# Mutating a minibinder against a glyoxalase-like protein

The surface this binder covers is a β-strand, flanked by a helix and nearby loops, on a Glyoxalase/Bleomycin resistance-like N-terminal domain-containing protein from Pseudomonadota. The 88-residue minibinder pairs its first strand with that target strand and rests its first helix alongside. All structures and binding effects described here are computed, not measured.

Target sequence: MTRMIFVNMPVTDLGASMAFYQALGFENNPTFTDETAACMVWSETISVMLLTHDKWRTFTSRPIPPATPVR

Starting binder: DDNVFIEVNIVDDDDEDENRTLWLEVFKDGEEVVLRILDENGKVLGEFRGKKSEDEMILEALKVIAFFAEKGLDPDLSADEYLELLKQ

This is the structural model for those sequences.
Amino acid sequence: MTRMIFVNMPVTDLGASMAFYQALGFENNPTFTDETAACMVWSETISVMLLTHDKWRTFTSRPIPPATPVR
Amino acid sequence: DDNVFIEVNIVDDDDEDENRTLWLEVFKDGEEVVLRILDENGKVLGEFRGKKSEDEMILEALKVIAFFAEKGLDPDLSADEYLELLKQ
């Protein structure tokens, strides 16, 4: 039994976020990376898709859970 | 300034009924960044906070989720409960 973790994360600055995760040891998968999205691989089982805000709105069809601002 | 939501999909290649979706809610509270782990219905499963960047908090939460997903533990446990188990 193998469990995979796929993360979809909206980011304000795709290049800066890519650099942050690369510095932590994530590896960019260029096959699934373009100007709107970057695939960052941690391991065989953990991948993070960094998405521009515009791409984020097209990528997920699931409603985000209600949020209560806490400041 | 706005809360950031991150979708975390835990996928079991052998059994789609075991697939789960969690959400990370990230926001600032004064000088701290707060991260909540939510189930797909919005129930808070756990919370981290600290004087760290949002990206650092997210990474810590993903490590906890990955550790317990690999072991087959229920992600419904609180973050404190997961962290306590890691100390064993």
């Amino acid at each position: 039994m193998t469990r995979m973790i796929f993360v979809n994360m909206p980011v304000t600055d795709l290049g800066a976020s890519m650099a942050f995760y690369q510095a932590l040891g994530f590896e960019n998968n260029p096959t699934f990376t373009d100007e709107t999205a970057a695939c960052m691989v941690w391991s065989e089982t953990i991948s993070v898709m960094l998405l521009t805000h515009d791409k984020w709105r097209t990528f997920t069809s699931r409603p985000i859970p209600p949020a209560t601002p806490v400041r | 300034d706005d809360n950031v939501f991150i979708e975390v999909n835990i996928v079991d290649d052998d059994d789609e009924d075991e697939n789960r979706t969690l959400w990370l809610e990230v926001f600032k509270d004064g000088e701290e960044v707060v991260l909540r782990i939510l189930d797909e219905n919005g129930k808070v499963l756990g919370e981290f906070r600290g004087k760290k960047s949002e990206d650092e908090m997210i990474l810590e939460a993903l490590k906890v989720i990955a550790f317990f997903a690999e072991k087959g533990l229920d992600p419904d446990l609180s973050a404190d409960e997961y962290l306590e188990l890691l100390k064993q």

Each step mutates the baseline, meaning the best binder so far. Mutations carry forward only when they improve on it.

## Step 1: F27M and A66M

What do F27M and A66M do? In the binder's second strand, F27 has no lasting target contact, while A66 in the first helix touches target I46.

The modelled interaction stays about the same. M66 reaches target I5 and W42 as well as I46, and M27 stays out of contact. Some contact with target R3 is lost, possibly offsetting the gain.

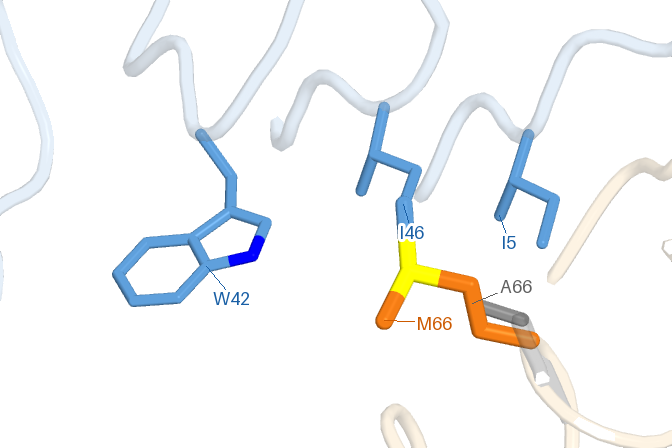
A66M, with the old side chain in gray, the new one in orange, and target I5, W42 and I46 in blue. Throughout, dashed lines are the polar contacts of just the one model drawn; the description keeps to bonds found in a majority of the models.

## Step 2: D1K

Does charge reversal matter at the binder's N-terminus? D1K replaces an aspartate that only grazes target R71.

Predicted binding is essentially unchanged. K1 finds no regular partner, suggesting that its charge matters little here.

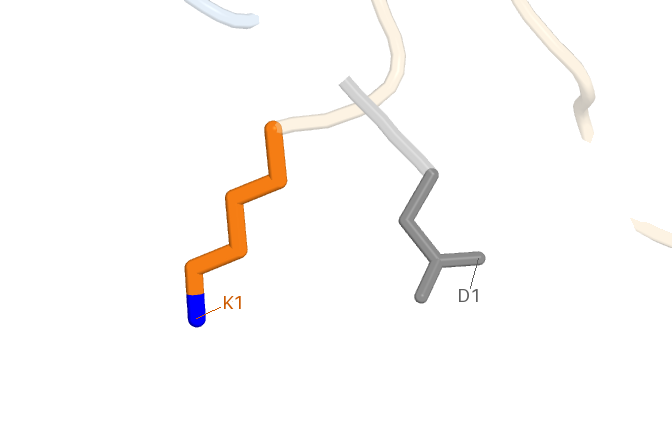
D1K, with the old binder overlaid on the new pose and no target residue near enough to draw.

## Step 3: D55L

How does leucine fare in place of D55, a first-helix residue lying against target F20?

With D55L, the modelled interaction gets much weaker. Leucine touches target F20, Y21 and L24, but binder A69 loses its backbone hydrogen bond to target R3. The site may prefer a polar group, although the contacts do not fully explain so large a drop.

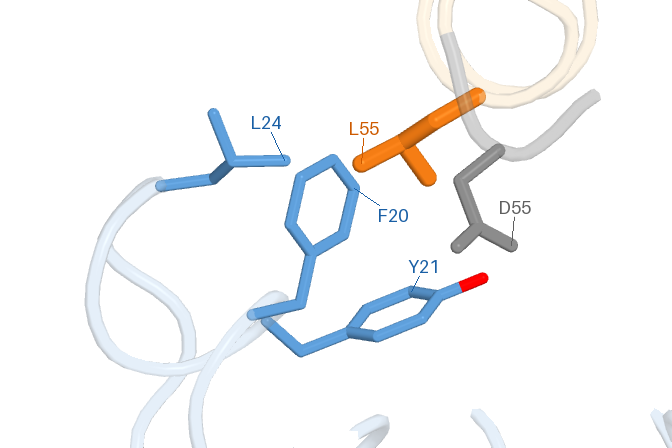
D55L beside target F20, Y21 and L24.

## Step 4: E7R

What happens when E7R puts a positive charge on the pairing strand? E7 bonds to target N8 backbone to backbone, and through a further hydrogen bond.

The modelled interaction weakens. R7 keeps only the backbone pairing, and binder W23 loses target P65. Repulsion from nearby target R62 may add to the cost.

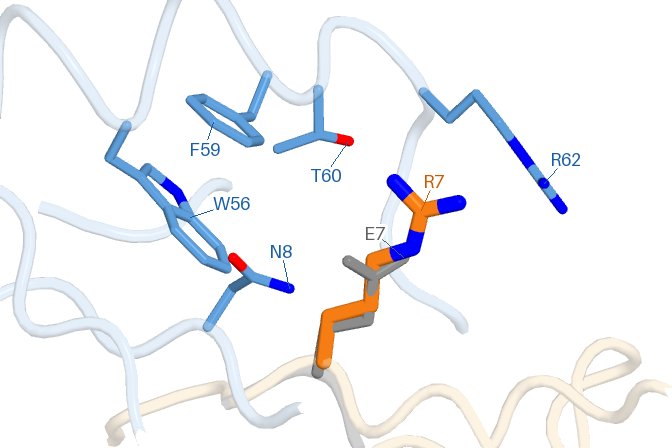
E7R among target N8, W56, F59, T60 and R62.

## Step 5: F5L and D55H

What comes of combining F5L and D55H? F5, in the first strand, rests on target I64 and A67, while D55 meets target F20.

The modelled interaction gets stronger, and both mutations enter the baseline. H55 hydrogen-bonds to target S17 and Y21 and nestles against F20, Y21 and V70. Binder E54 gains a bond to the backbone of target R71, while L5 only brushes the target. Histidine's polar ring plausibly suits this mix of hydroxyls and aromatics, though its effect cannot be separated from that of F5L.

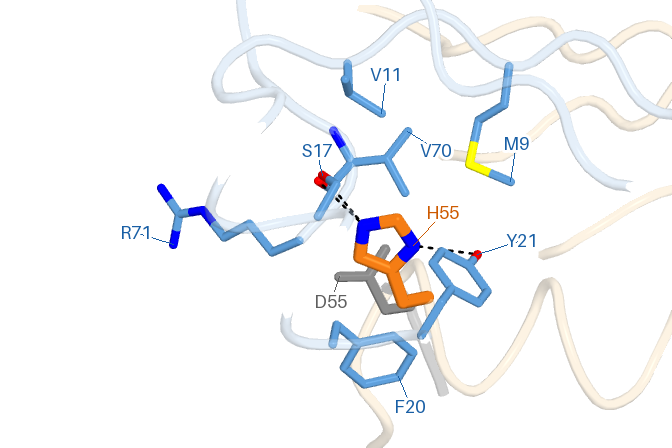
D55H with target neighbors including S17, F20, Y21 and V70.

## Step 6: S53D and L62H

How does the binder respond to S53D and L62H? Its loop residue S53 has no persistent target contact, and L62 in the first helix touches target V7.

Predicted binding falls sharply. H62 leaves V7 to hydrogen-bond with target Y21, the pose shifts, and binder E54 loses its bond to target R71. D53 stays uninvolved, so losing the nonpolar fit at position 62 seems the likelier cause.

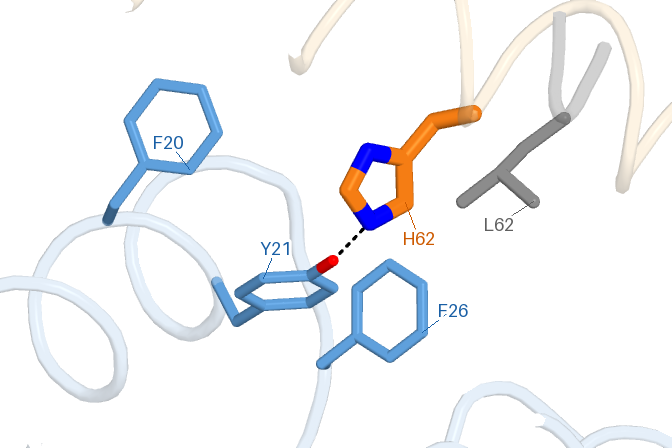
L62H near target F20, Y21 and F26, with the old binder overlaid on the new pose.

## Step 7: N9I and L62E

What about N9I with L62E? Binder N9 pairs with the backbone of target F6, and L62 sits against target V7.

The result is a far weaker modelled interaction, although both contacts survive. Placing a charge against valine is probably costly, but N9I may share the blame.

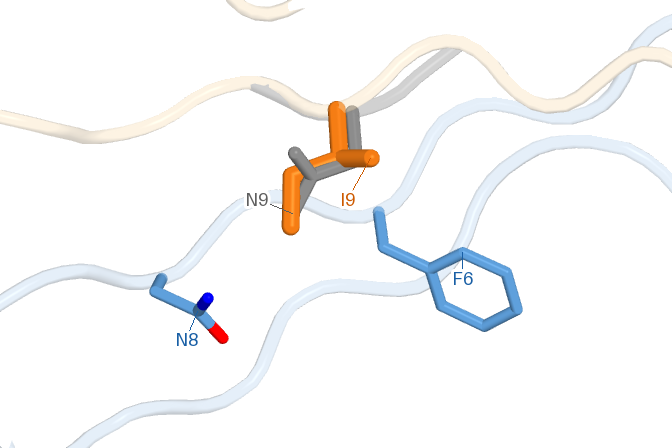
N9I beside target F6 and N8.

## Step 8: V11E and D13F

How do V11E and D13F affect the end of the pairing strand? V11 pairs with target M4 and touches F6, while D13, in the following loop, pairs with target T2.

The modelled interaction holds level, so neither is kept. E11 preserves valine's contacts, and F13 trades the T2 backbone bond for contact with target M4, perhaps an even exchange.

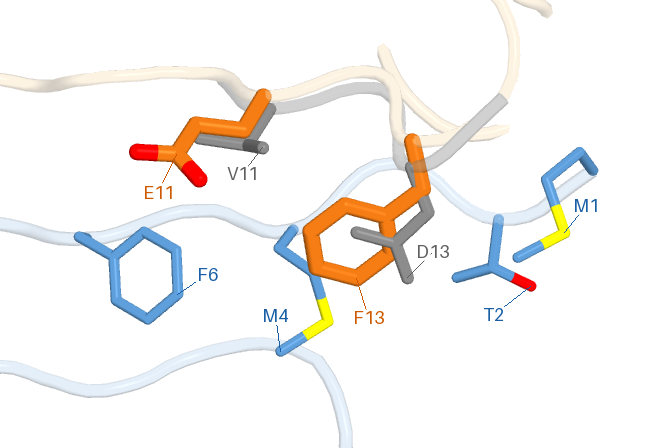
V11E and D13F alongside target M1, T2, M4 and F6.

## Step 9: D1S

What does a small, neutral side chain do at the N-terminus? D1S replaces an aspartate that now skims target T68.

The modelled interaction strengthens, and D1S joins the baseline. Serine also makes only glancing contact with T68, so the contacts do not explain the gain.

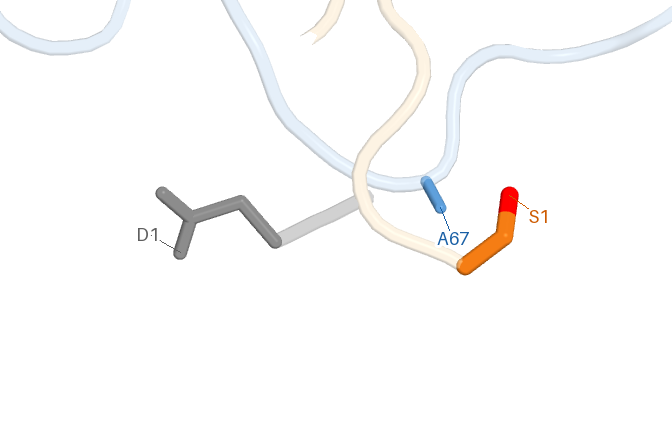
D1S near target A67, with the old binder overlaid on the new pose.

## Step 10: V11P and K63L

What follows from V11P and K63L? V11 pairs with target M4 and touches F6, while K63 in the first helix leans on target W42.

The modelled interaction gets much weaker, and the binder can no longer be placed reliably. Proline lacks the amide hydrogen used in strand pairing, making V11P the main suspect, though K63L is not tested alone.

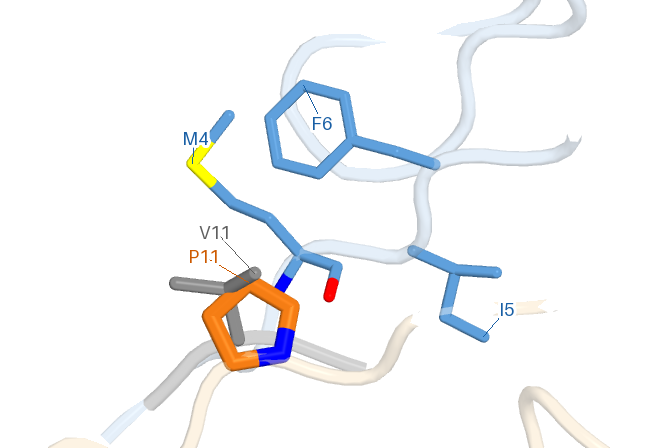
V11P with target M4, I5 and F6.

## Step 11: E7F and E56D

Where do E7F and E56D lead? In this baseline, E7 bonds to target N8 and forms a salt bridge with target R62. E56, in the first helix, touches target F20.

Predicted binding drops steeply, leaving the pose too uncertain to read contacts from. Phenylalanine cannot form glutamate's salt bridge, which may matter, as may the shorter side chain at position 56.

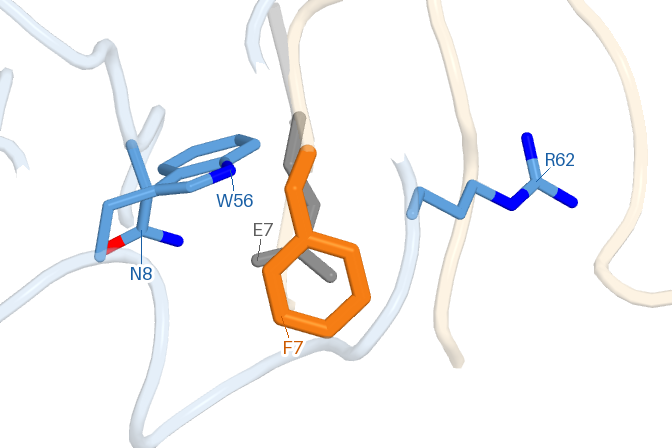
E7F with target N8, W56 and R62.

## Step 12: E7N and D12L

What if E7N and D12L remove negative charges from the pairing strand? E7 engages target N8 and R62, while D12 touches target M1 and forms a salt bridge with R3.

The modelled interaction becomes far weaker. N7 retains the N8 bonds and touches target F59, and L12 lies against target R3. Both salt bridges are gone, which is the likely cost.

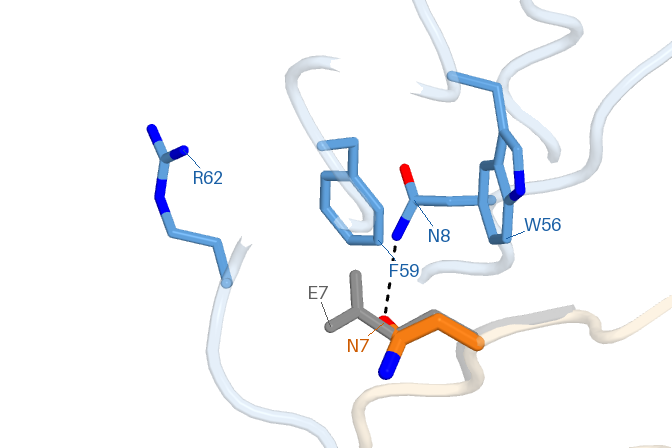
E7N among target N8, W56, F59 and R62.

## Step 13: E54D and L59H

How does the first helix take E54D and L59H? E54 bonds to the backbone of target R71, and L59 contacts target F26 and W42.

Little changes in the modelled interaction, and the baseline stands. D54 gives up the bond but touches target V70, while H59 keeps leucine's partners and adds target L24. Both positions appear to have some latitude.

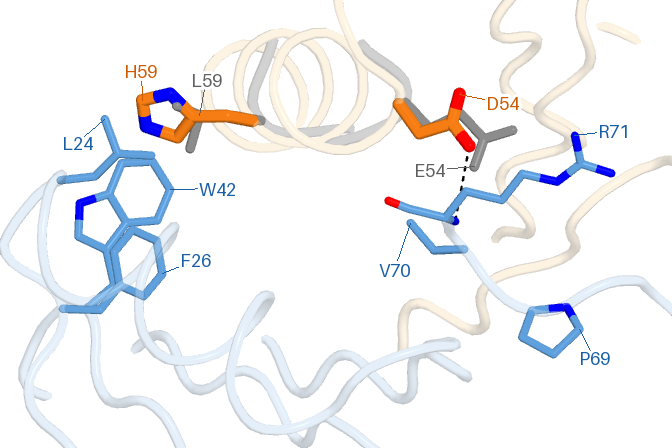
L59H and E54D with target L24, F26, W42, P69, V70 and R71.

## Step 14: E7Y and N9D

What happens when E7Y and N9D move a negative charge along the strand? E7 bonds to target N8 and R62, and N9 pairs with target F6.

The modelled interaction weakens greatly. Yet backbone pairing persists, Y7 contacts target N8, W56, F59 and R62, and D9 takes over the R62 salt bridge. The charge may be better placed at position 7, or losing asparagine at 9 may hurt.

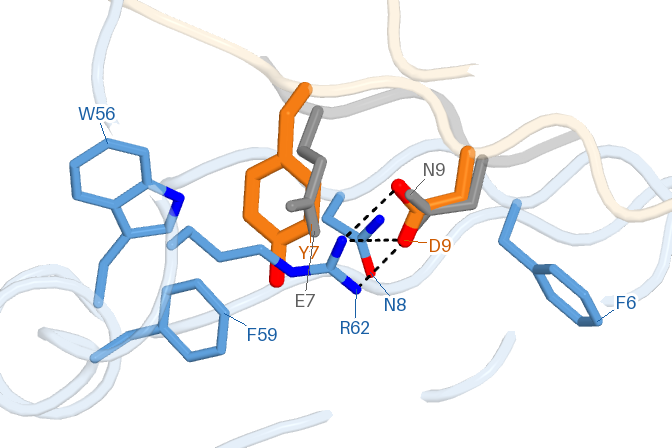
E7Y and N9D facing target F6, N8, W56, F59 and R62.

## Step 15: E54Y and A69P

What do E54Y and A69P do at opposite ends of the first helix? E54 bonds to the backbone of target R71, and the backbone of A69 bonds to target R3.

Together they weaken the modelled interaction. Both bonds disappear: Y54 has no stable partner, and P69 simply rests against R3. Proline may also distort the helix.

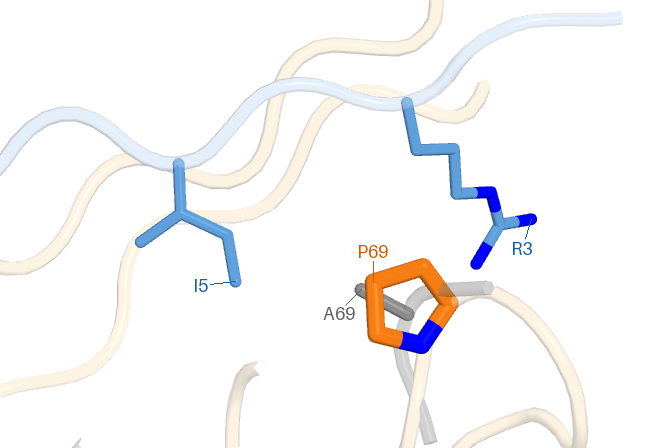
A69P beside target R3 and I5.

## Step 16: A69V and E70F

How do the nonpolar mutations A69V and E70F play out late in that helix? A69 has its backbone bond to target R3, while E70 makes no sustained target contact.

The modelled interaction grows stronger, and both are carried forward. The backbone bond goes, but V69 touches target R3 and I5, and F70 covers target R3, I5, T45 and I46. Burying this partly hydrophobic patch probably helps, though the credit belongs to the pair.

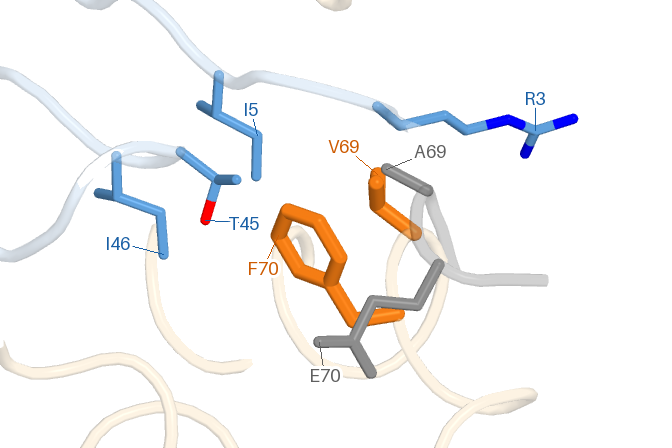
E70F and A69V against target R3, I5, T45 and I46.

## Step 17: L59A and L86I

Do L59A and L86I make a difference? L59 now touches target L24, while L86 in the second helix has no regular target contact.

Predicted binding stays about level, and neither is retained. A59 contacts target F20 instead, and I86 remains uninvolved. Position 59 again looks tolerant.

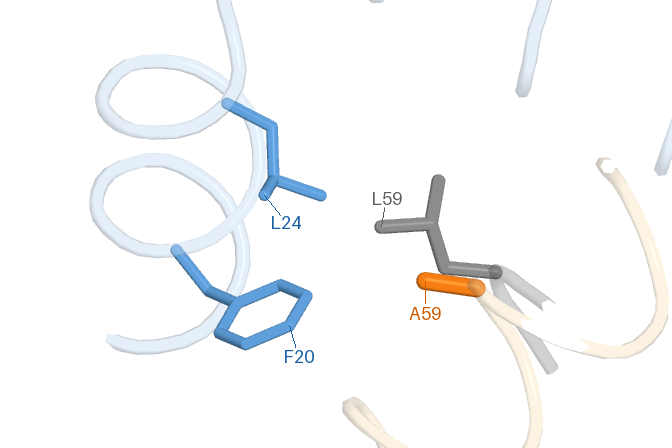
L59A near target F20 and L24.

## Step 18: V69P

What does V69P do alone, replacing the valine that lies against target R3 and I5?

It makes the modelled interaction much weaker. P69 scarcely reaches R3, and neighboring binder F70 loses target T45 and I46. Proline likely disturbs the helical turn that positions both side chains.

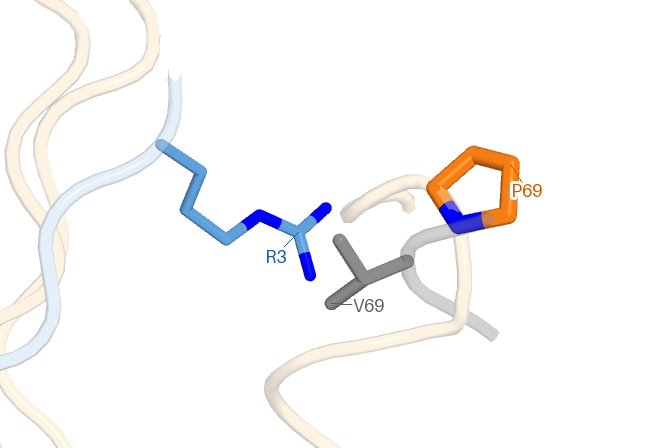
V69P near target R3, with the old binder overlaid on the new pose.

## Step 19: D12L

And what of D12L by itself? In this baseline, D12 forms a salt bridge with target R3.

The modelled interaction gets weaker. L12 still touches R3, but the pose shifts and binder V4 loses target T68, P69 and V70. The salt bridge may help hold the whole strand in place.

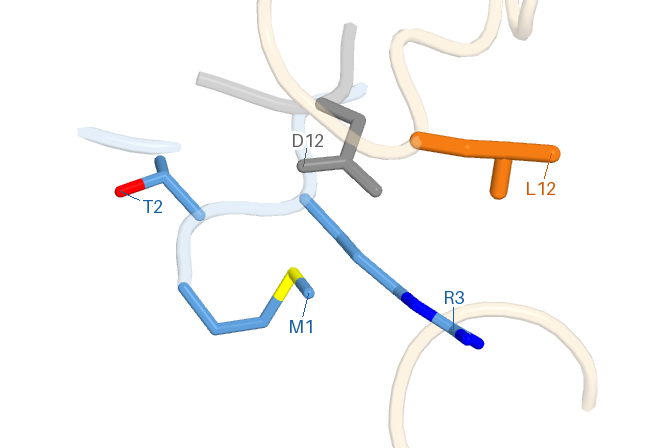
D12L beside target M1, T2 and R3.

## The resulting binder

The best design overall comes from step 16 and carries D1S, F5L, D55H, A69V and E70F. Its modelled interaction is much stronger than that of the starting binder, and its interface is predicted with confidence.

Final binder: SDNVLIEVNIVDDDDEDENRTLWLEVFKDGEEVVLRILDENGKVLGEFRGKKSEHEMILEALKVIAFFVFKGLDPDLSADEYLELLKQ

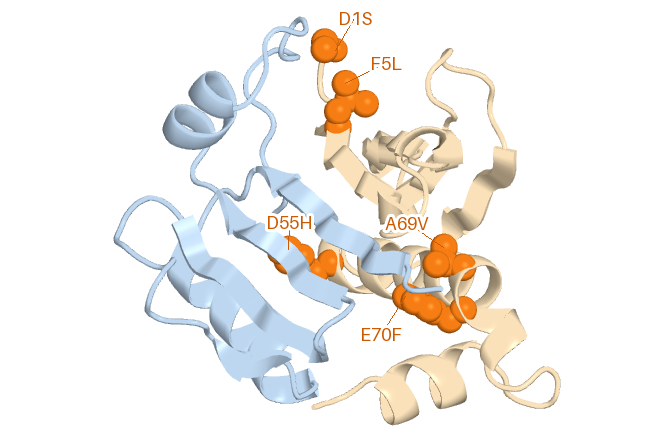
The final complex, with the target in pale blue, the binder in pale orange, and side chains that differ from the start as orange spheres.

## What this target wants from a binder

The predictions favor a paired strand, with binder positions 7, 9, 11 and 13 bonding to the backbones of target N8, F6, M4 and T2. They also favor acidic side chains at 7 and 12, near target R62 and R3. Every variant replacing either acid weakens predicted binding.

Along the binder's first helix, the favored pattern is a polar ring at 55, where histidine meets target S17, F20 and Y21, and nonpolar side chains further on. These are isoleucine at 58 against target M9, leucine at 62 near target V7, and valine and phenylalanine at 69 and 70 over the patch around target I5 and I46. Binder position 59 seems more permissive. Several of these preferences rest on paired mutations.

The predictions argue against leucine at binder position 55 and proline at 69, and less directly against proline at 11 and polar residues at 62. Extra contact alone is a poor guide: what appears to count is matching the target's local chemistry while preserving the binder's strand and helix.